# Nanobody variants against an NfeD-like C-terminal domain

The binder covers a patch of strands, a short helix and neighbouring loops on an NfeD-like C-terminal domain-containing protein from Actinomycetes. This surface combines nonpolar side chains, exposed backbone and several charged residues. The binder is a 117-residue nanobody, and numbering runs sequentially along each chain. All structures and binding effects described here are computed, not observed.

Target sequence: MARDASAVGRVGELVHPTRGADGPGEVKVRIRGASEIYLAWSEEPLPAGTAVLVVESRGARTVDVVPWSSPLPD

Starting nanobody: QWQLVESGGGLVQAGGSLRLSCTASGFTFSTYLMGWYRQTAGNEREWVAFINIGGSTAYADSVKGRFTISRDNAKNTVYLQMNSLKPEDTAVYYCAARNPDEGELSWGQGTPVTVSS

In the starting model, the binder's framework residues Tyr37 and Trp47 form hydrogen bonds with target Val55 and Glu56, respectively. CDR2 lies over target Leu53, Val55 and Trp68, and CDR3 runs along target Val8, Gly9 and Arg10. Each mutant is made from, and compared with, the parent sequence, meaning the best design up to that point.

Mutant 1. N52S shortens CDR2 residue Asn52, which rests against target Trp68. The change seems to do nothing to predicted binding, and the parent sequence stays. Ser52 also reaches the tryptophan, so either small polar side chain probably serves for that contact.

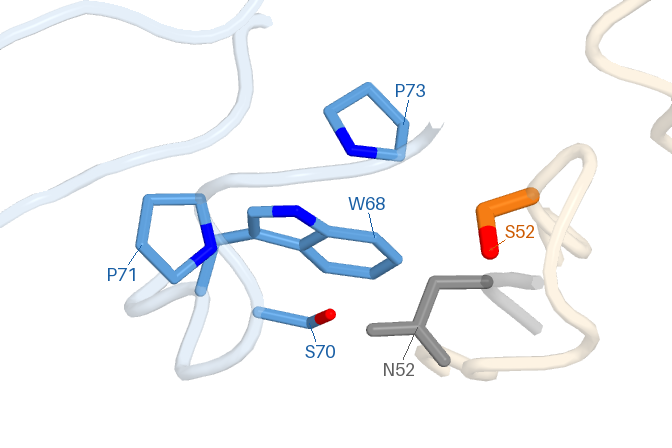
N52S beside target Trp68 and Ser70, with the old side chain gray, the new one orange and target residues blue. Dashes in these pictures mark polar contacts in a single prediction; the text counts only contacts that most of the models share.

Mutant 2. R98Q removes the charge of CDR3 residue Arg98, which lies against target Gly9 and hydrogen-bonds to its backbone. The variant is predicted to bind about as well as the parent sequence and is not kept. Gln98 makes both contacts, and binder Trp47 adds packing against target Glu56. The hydrogen bond may matter more here than the charge.

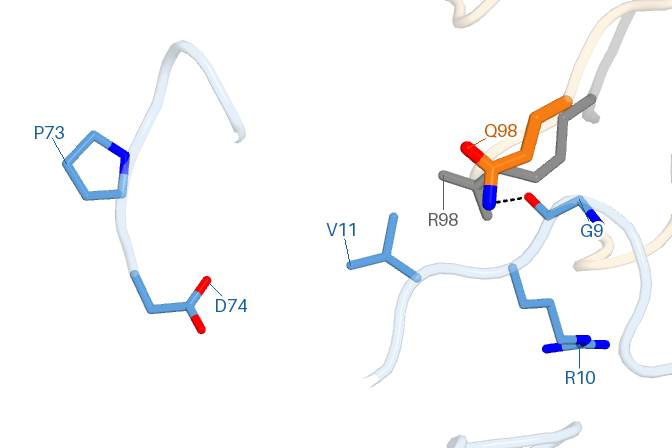
R98Q near target Gly9, Arg10 and Val11.

Mutant 3. N52R puts a long, positive side chain where Asn52 meets target Trp68. The substitution reduces predicted affinity and is dropped. The complex cannot be modelled reliably, leaving the new contacts unknown. Since serine is tolerated, arginine's size or charge is a plausible cause.

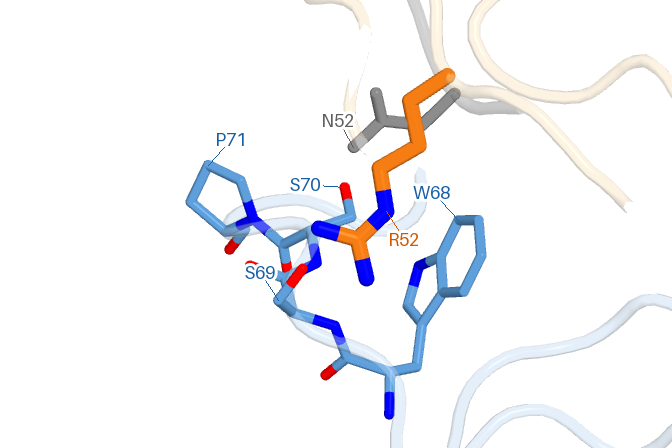
N52R laid onto the earlier design's pose, near target Trp68, Ser69 and Ser70.

Mutant 4. G103D adds an acidic side chain at CDR3 residue Gly103, which only grazes target Val8 and Arg10. G103D appears to improve modelled binding greatly, and this mutant becomes the parent sequence. Asp103 forms a salt bridge with target Arg32, while binder Trp47 gains packing against target Glu56. The new charge pair, which glycine cannot offer, probably explains the gain.

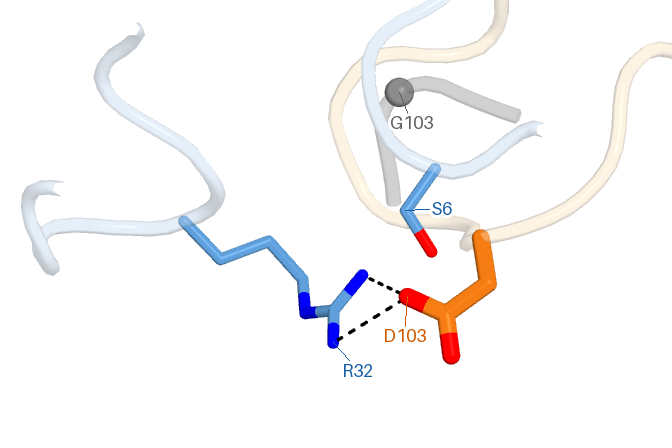
G103D near target Ser6 and Arg32, with the old binder laid onto the new pose.

Mutant 5. L33Q places a polar amide at CDR1 residue Leu33, which sits against target Leu53. With this modification, predicted affinity falls sharply, so leucine stays. No dependable pose shows where glutamine goes, but an amide is likely a poor replacement in a contact between two hydrocarbon side chains.

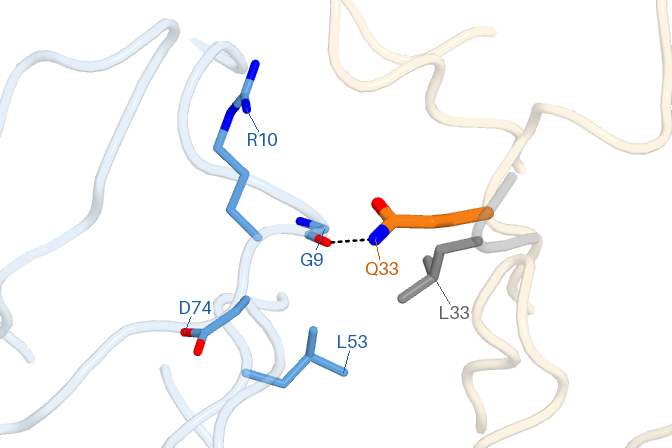
L33Q near target Gly9, Arg10 and Leu53.

Mutant 6. D103K reverses the charge of binder Asp103, the salt-bridge partner of target Arg32. The change seems to hurt predicted binding badly and is discarded. Lys103 merely brushes target Asp4, Ala5, Ser6 and Arg32, although binder Leu33 gains contact with target Gly9. Lysine cannot pair with arginine and may be repelled, which supports a preference for an acid here.

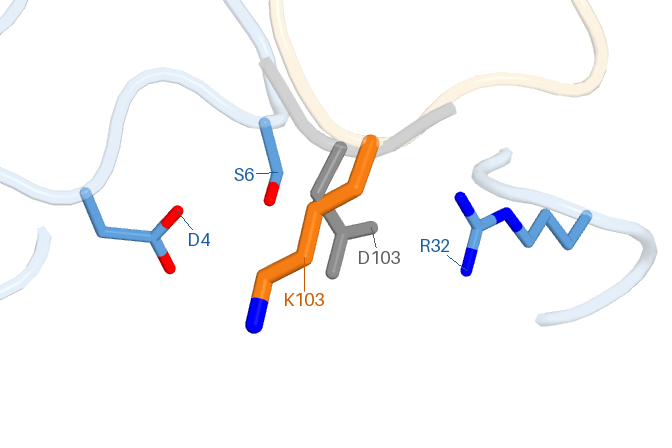
D103K near target Asp4, Ser6 and Arg32.

Mutant 7. N52D+P100D introduces two acids, replacing Asn52, which touches target Trp68, and CDR3 residue Pro100, whose backbone hydrogen-bonds to target Arg10. The variant is predicted to be a better binder and becomes the parent sequence. Asp52 still meets the tryptophan, and Asp100 forms a salt bridge with target Arg10. Binder Leu33 gains target Gly9 and Trp68, and binder Asp103 makes a backbone hydrogen bond with target Ser6. Binder Glu44 and Arg98 lose their links to target Arg3 and Ala5, respectively. This comparison alone cannot divide the credit between the substitutions.

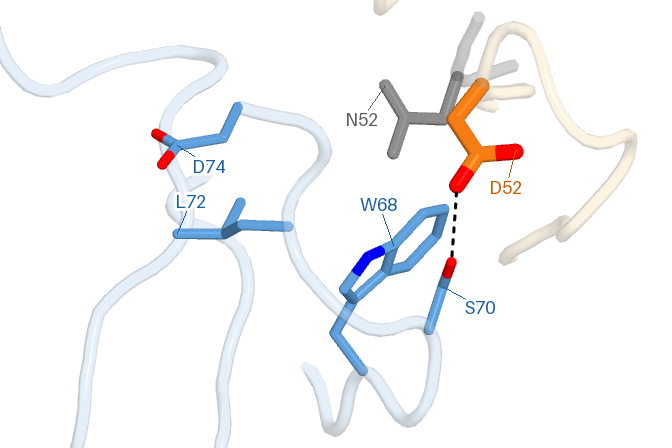
N52D near target Trp68, Ser70 and Leu72.

Mutant 8. Y32F removes the hydroxyl from CDR1 residue Tyr32, which leans on target Pro73. The substitution enhances computed affinity and is carried forward. Phe32 has no consistent target contact, and the binder loses both Asp100's salt bridge to target Arg10 and Asp103's backbone bond to target Ser6. The contacts do not explain the improvement.

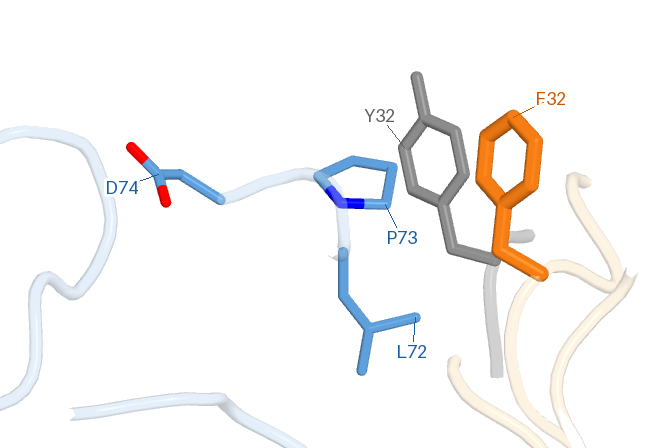
Y32F near target Leu72, Pro73 and Asp74.

Mutant 9. L33V shortens binder Leu33, now nestled among target Gly9, Leu53, Trp68 and Leu72. L33V appears to impair modelled binding and is not kept. Val33 retains only a faint touch on target Gly9. Polar contacts gained in CDR3, including Asp100's salt bridge to target Arg10, do not compensate. Valine is nonpolar but probably too short to fill this space.

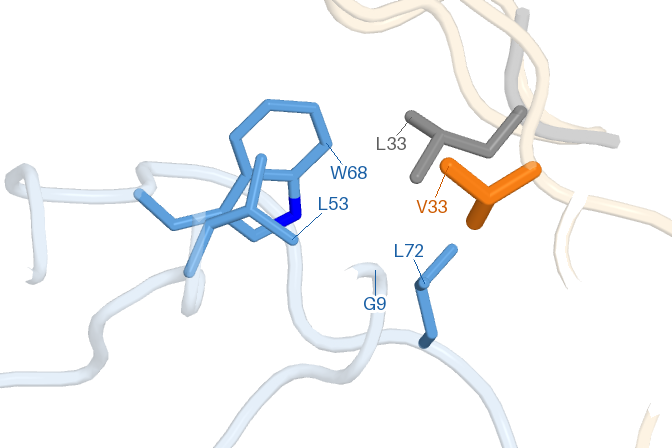
L33V among target Gly9, Leu53, Trp68 and Leu72.

Mutant 10. R98A cuts back binder Arg98, which hydrogen-bonds to the backbone of target Gly9 and lies against both that residue and the like-charged Arg10. Predicted affinity falls steeply, and arginine stays. Ala98 makes no lasting target contact, and binder Leu33 loses target Leu72. Unlike glutamine, alanine has no side-chain donor to reach the target backbone, which likely accounts for the difference.

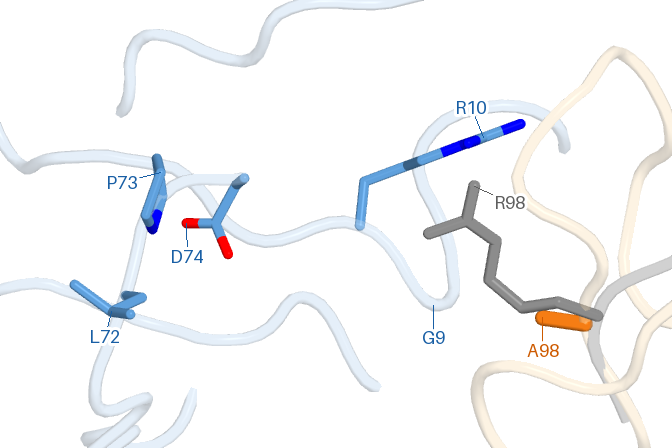
R98A near target Gly9, Arg10 and Leu72.

Mutant 11. F50Y+E104I alters CDR2 residue Phe50, which covers target Leu53 and Val55, and CDR3 residue Glu104, which forms a salt bridge with target Arg3 and touches target Ala5. The pair seems to hurt predicted binding severely and is dropped. No trustworthy pose emerges. A hydroxyl on a nonpolar patch or a branched hydrocarbon in place of an acid could each be costly, but their effects are not separated.

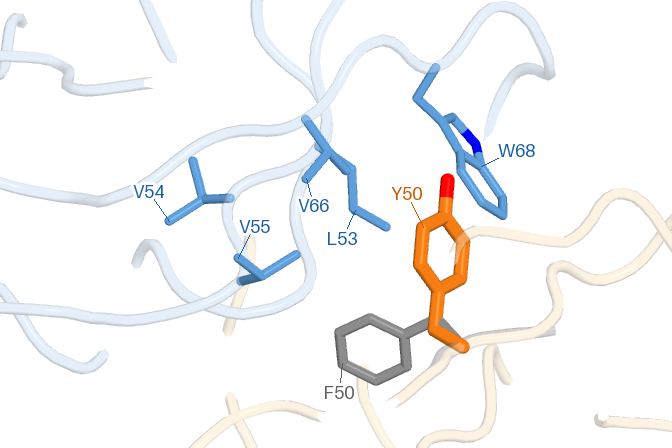
F50Y laid onto the earlier design's pose, near target Leu53, Val55 and Trp68.

Mutant 12. F32Y+A58P restores tyrosine at binder Phe32, which has no stable target partner, and replaces CDR2 residue Ala58, which touches target Trp68. The variant is predicted to bind far more weakly than the parent sequence and is set aside. Tyr32 finds no stable partner either, Pro58 still meets the tryptophan, and binder Leu33 loses target Leu72. Undoing Y32F probably contributes, and proline may also strain the backbone, though it is not tested alone.

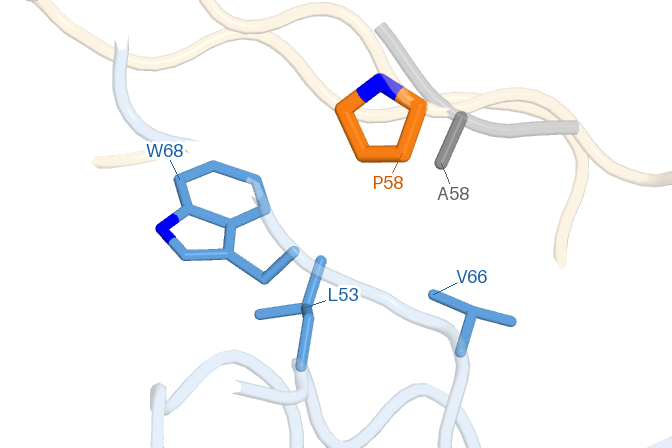
A58P near target Leu53, Val66 and Trp68.

Mutant 13. R98K keeps the positive charge of binder Arg98, which bonds to the backbone of target Gly9 and lies beside target Arg10. The substitution is roughly neutral for computed affinity, so the parent sequence stands. Lys98 bonds instead to the backbone of target Ser6 and Val8. Binder Asp103 gains a salt bridge with target Arg10, while binder Leu33 loses target Leu53. A long hydrogen-bond donor again seems sufficient.

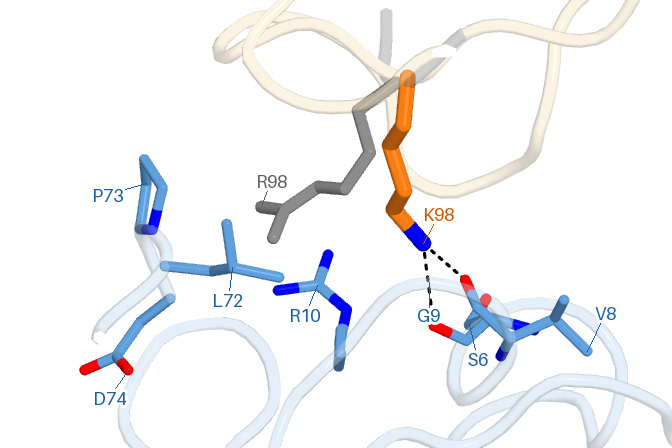
R98K near target Ser6, Val8, Gly9 and Arg10.

Mutant 14. D52N returns an amide to binder position 52, where aspartate contacts target Trp68 and Leu72. D52N appears to impair modelled binding greatly, and aspartate stays. Asn52 keeps the tryptophan and hydrogen-bonds to target Ser70, but both it and binder Leu33 lose target Leu72. This reversal isolates Asp52 as important in the current parent sequence. It may help seat the target loop carrying Leu72, although no salt bridge explains the preference for an acid.

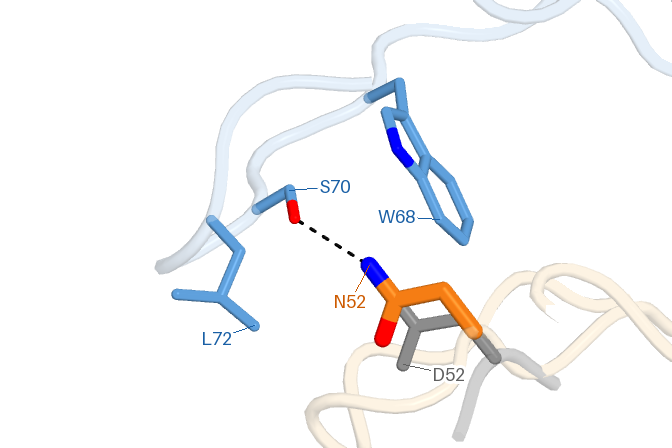
D52N near target Trp68, Ser70 and Leu72.

Mutant 15. F50Y+T57F changes binder Phe50, lying on target Leu53 and Val55, and CDR2 residue Thr57, which skims target Trp68. With both in place, predicted affinity falls, and neither is kept. Tyr50 contacts target Gly9, Leu53 and Trp68 but leaves Val55, while Phe57 adds packing and a backbone hydrogen bond with target Ser69. CDR3 gains polar contacts, but binder Leu33 loses target Gly9 and Leu72, and binder Trp47 loses its hydrogen bond to target Glu56. Disturbed central packing is a plausible cause. F50Y is suspect, being shared with mutant 11, but is not isolated.

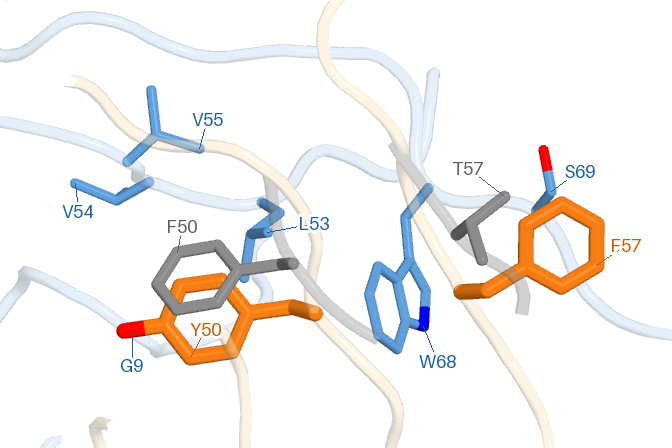
F50Y+T57F near target Leu53, Val55, Trp68 and Ser69.

Mutant 16. R98K+L105F replaces binder Arg98, which lies against target Gly9 and Arg10, and CDR3 residue Leu105, which rests on target Val8. The combination seems to hurt predicted binding greatly and is discarded. Lys98 bonds to the backbone of target Ser6 and Val8 but loses its packing, and Phe105 spreads over target Val8 and Gly9. Binder Leu33 loses target Leu53 and Trp68. Since R98K alone is neutral, the bulky ring probably crowds the site, by itself or together with lysine.

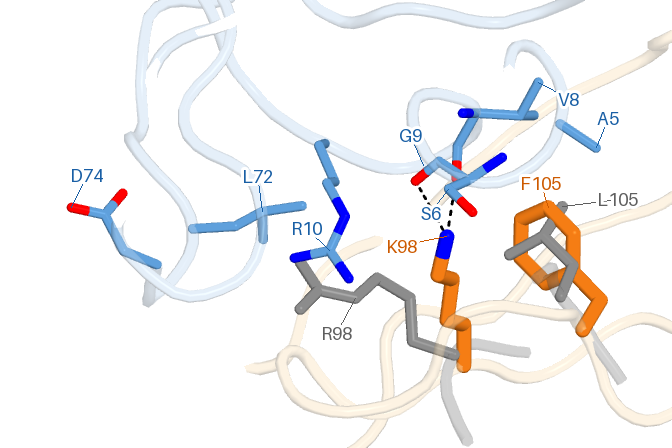
R98K+L105F near target Ser6, Val8, Gly9 and Arg10.

Mutant 17. L105I moves the side-chain branch of binder Leu105, the partner of target Val8. The variant is predicted to be a worse binder than the parent sequence, so leucine stays. Ile105 still touches the valine, and binder Arg98 gains a hydrogen bond to the backbone of target Ser6. These contacts do not account for the loss, though side-chain shape may.

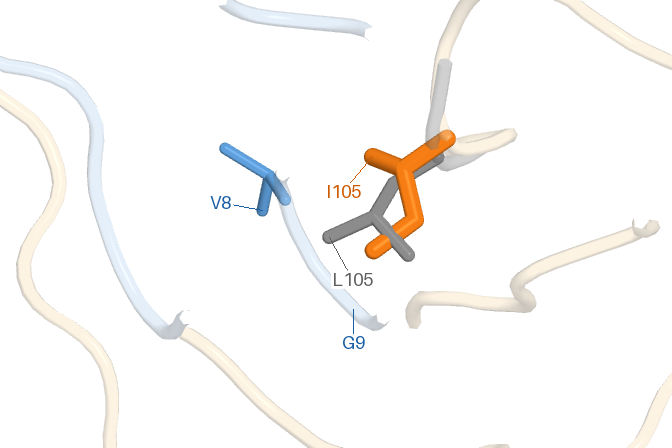
L105I beside target Val8 and Gly9.

Mutant 18. E104Q neutralizes binder Glu104, which pairs with target Arg3 and touches target Ala5. The substitution leaves predicted affinity about the same and is not adopted. Gln104 keeps the alanine contact without the salt bridge, suggesting that this charge pair adds little.

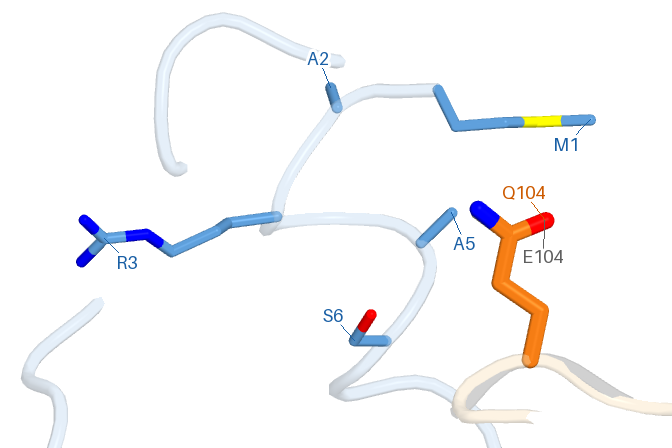
E104Q near target Arg3, Ala5 and Ser6.

The best design overall is mutant 8, which carries Y32F+N52D+P100D+G103D. It is predicted to bind far better than the starting nanobody, and its interface is modelled with confidence.

Final nanobody: QWQLVESGGGLVQAGGSLRLSCTASGFTFSTFLMGWYRQTAGNEREWVAFIDIGGSTAYADSVKGRFTISRDNAKNTVYLQMNSLKPEDTAVYYCAARNDDEDELSWGQGTPVTVSS

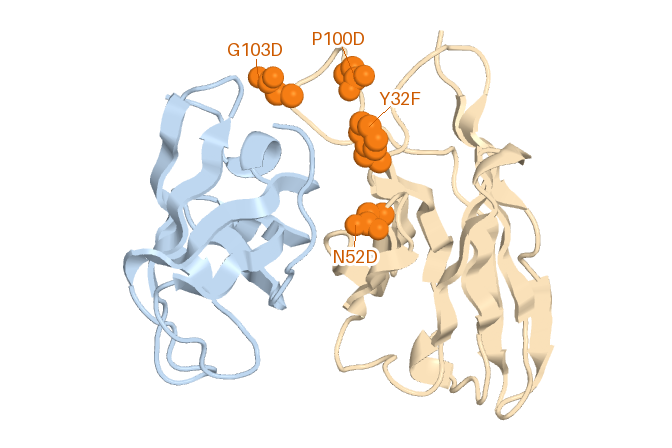
The final complex, with the target pale blue, the binder pale orange and the side chains that differ from the start shown as orange spheres.

The predictions favor a closely fitted nonpolar centre. Binder Leu33 reaches target Gly9, Leu53, Trp68 and Leu72, and binder Phe50 covers target Leu53 and Val55. Binder Leu105 suits target Val8 better than isoleucine does, and probably better than phenylalanine. Framework Tyr37 and Trp47 hold the target strand at Val55 and Glu56, although neither is varied. Phenylalanine is preferred to tyrosine at binder position 32, for no evident structural reason.

Around that centre, the predictions favor aspartate at binder position 103 to pair with target Arg32, and aspartate at 52 beside target Trp68 and Leu72. Binder position 98 calls for a long side chain that donates a hydrogen bond to the target backbone, with arginine, lysine and glutamine all serving. The charge at binder position 104 appears dispensable, and the separate value of Asp100 is unresolved.

In the binder, the models argue against a shorter or polar residue at 33, a positive one at 52 or 103, and truncation at 98. Tyrosine at 50, phenylalanine at 57, proline at 58 and isoleucine at 104 also merit caution, though the evidence against them comes only from paired substitutions.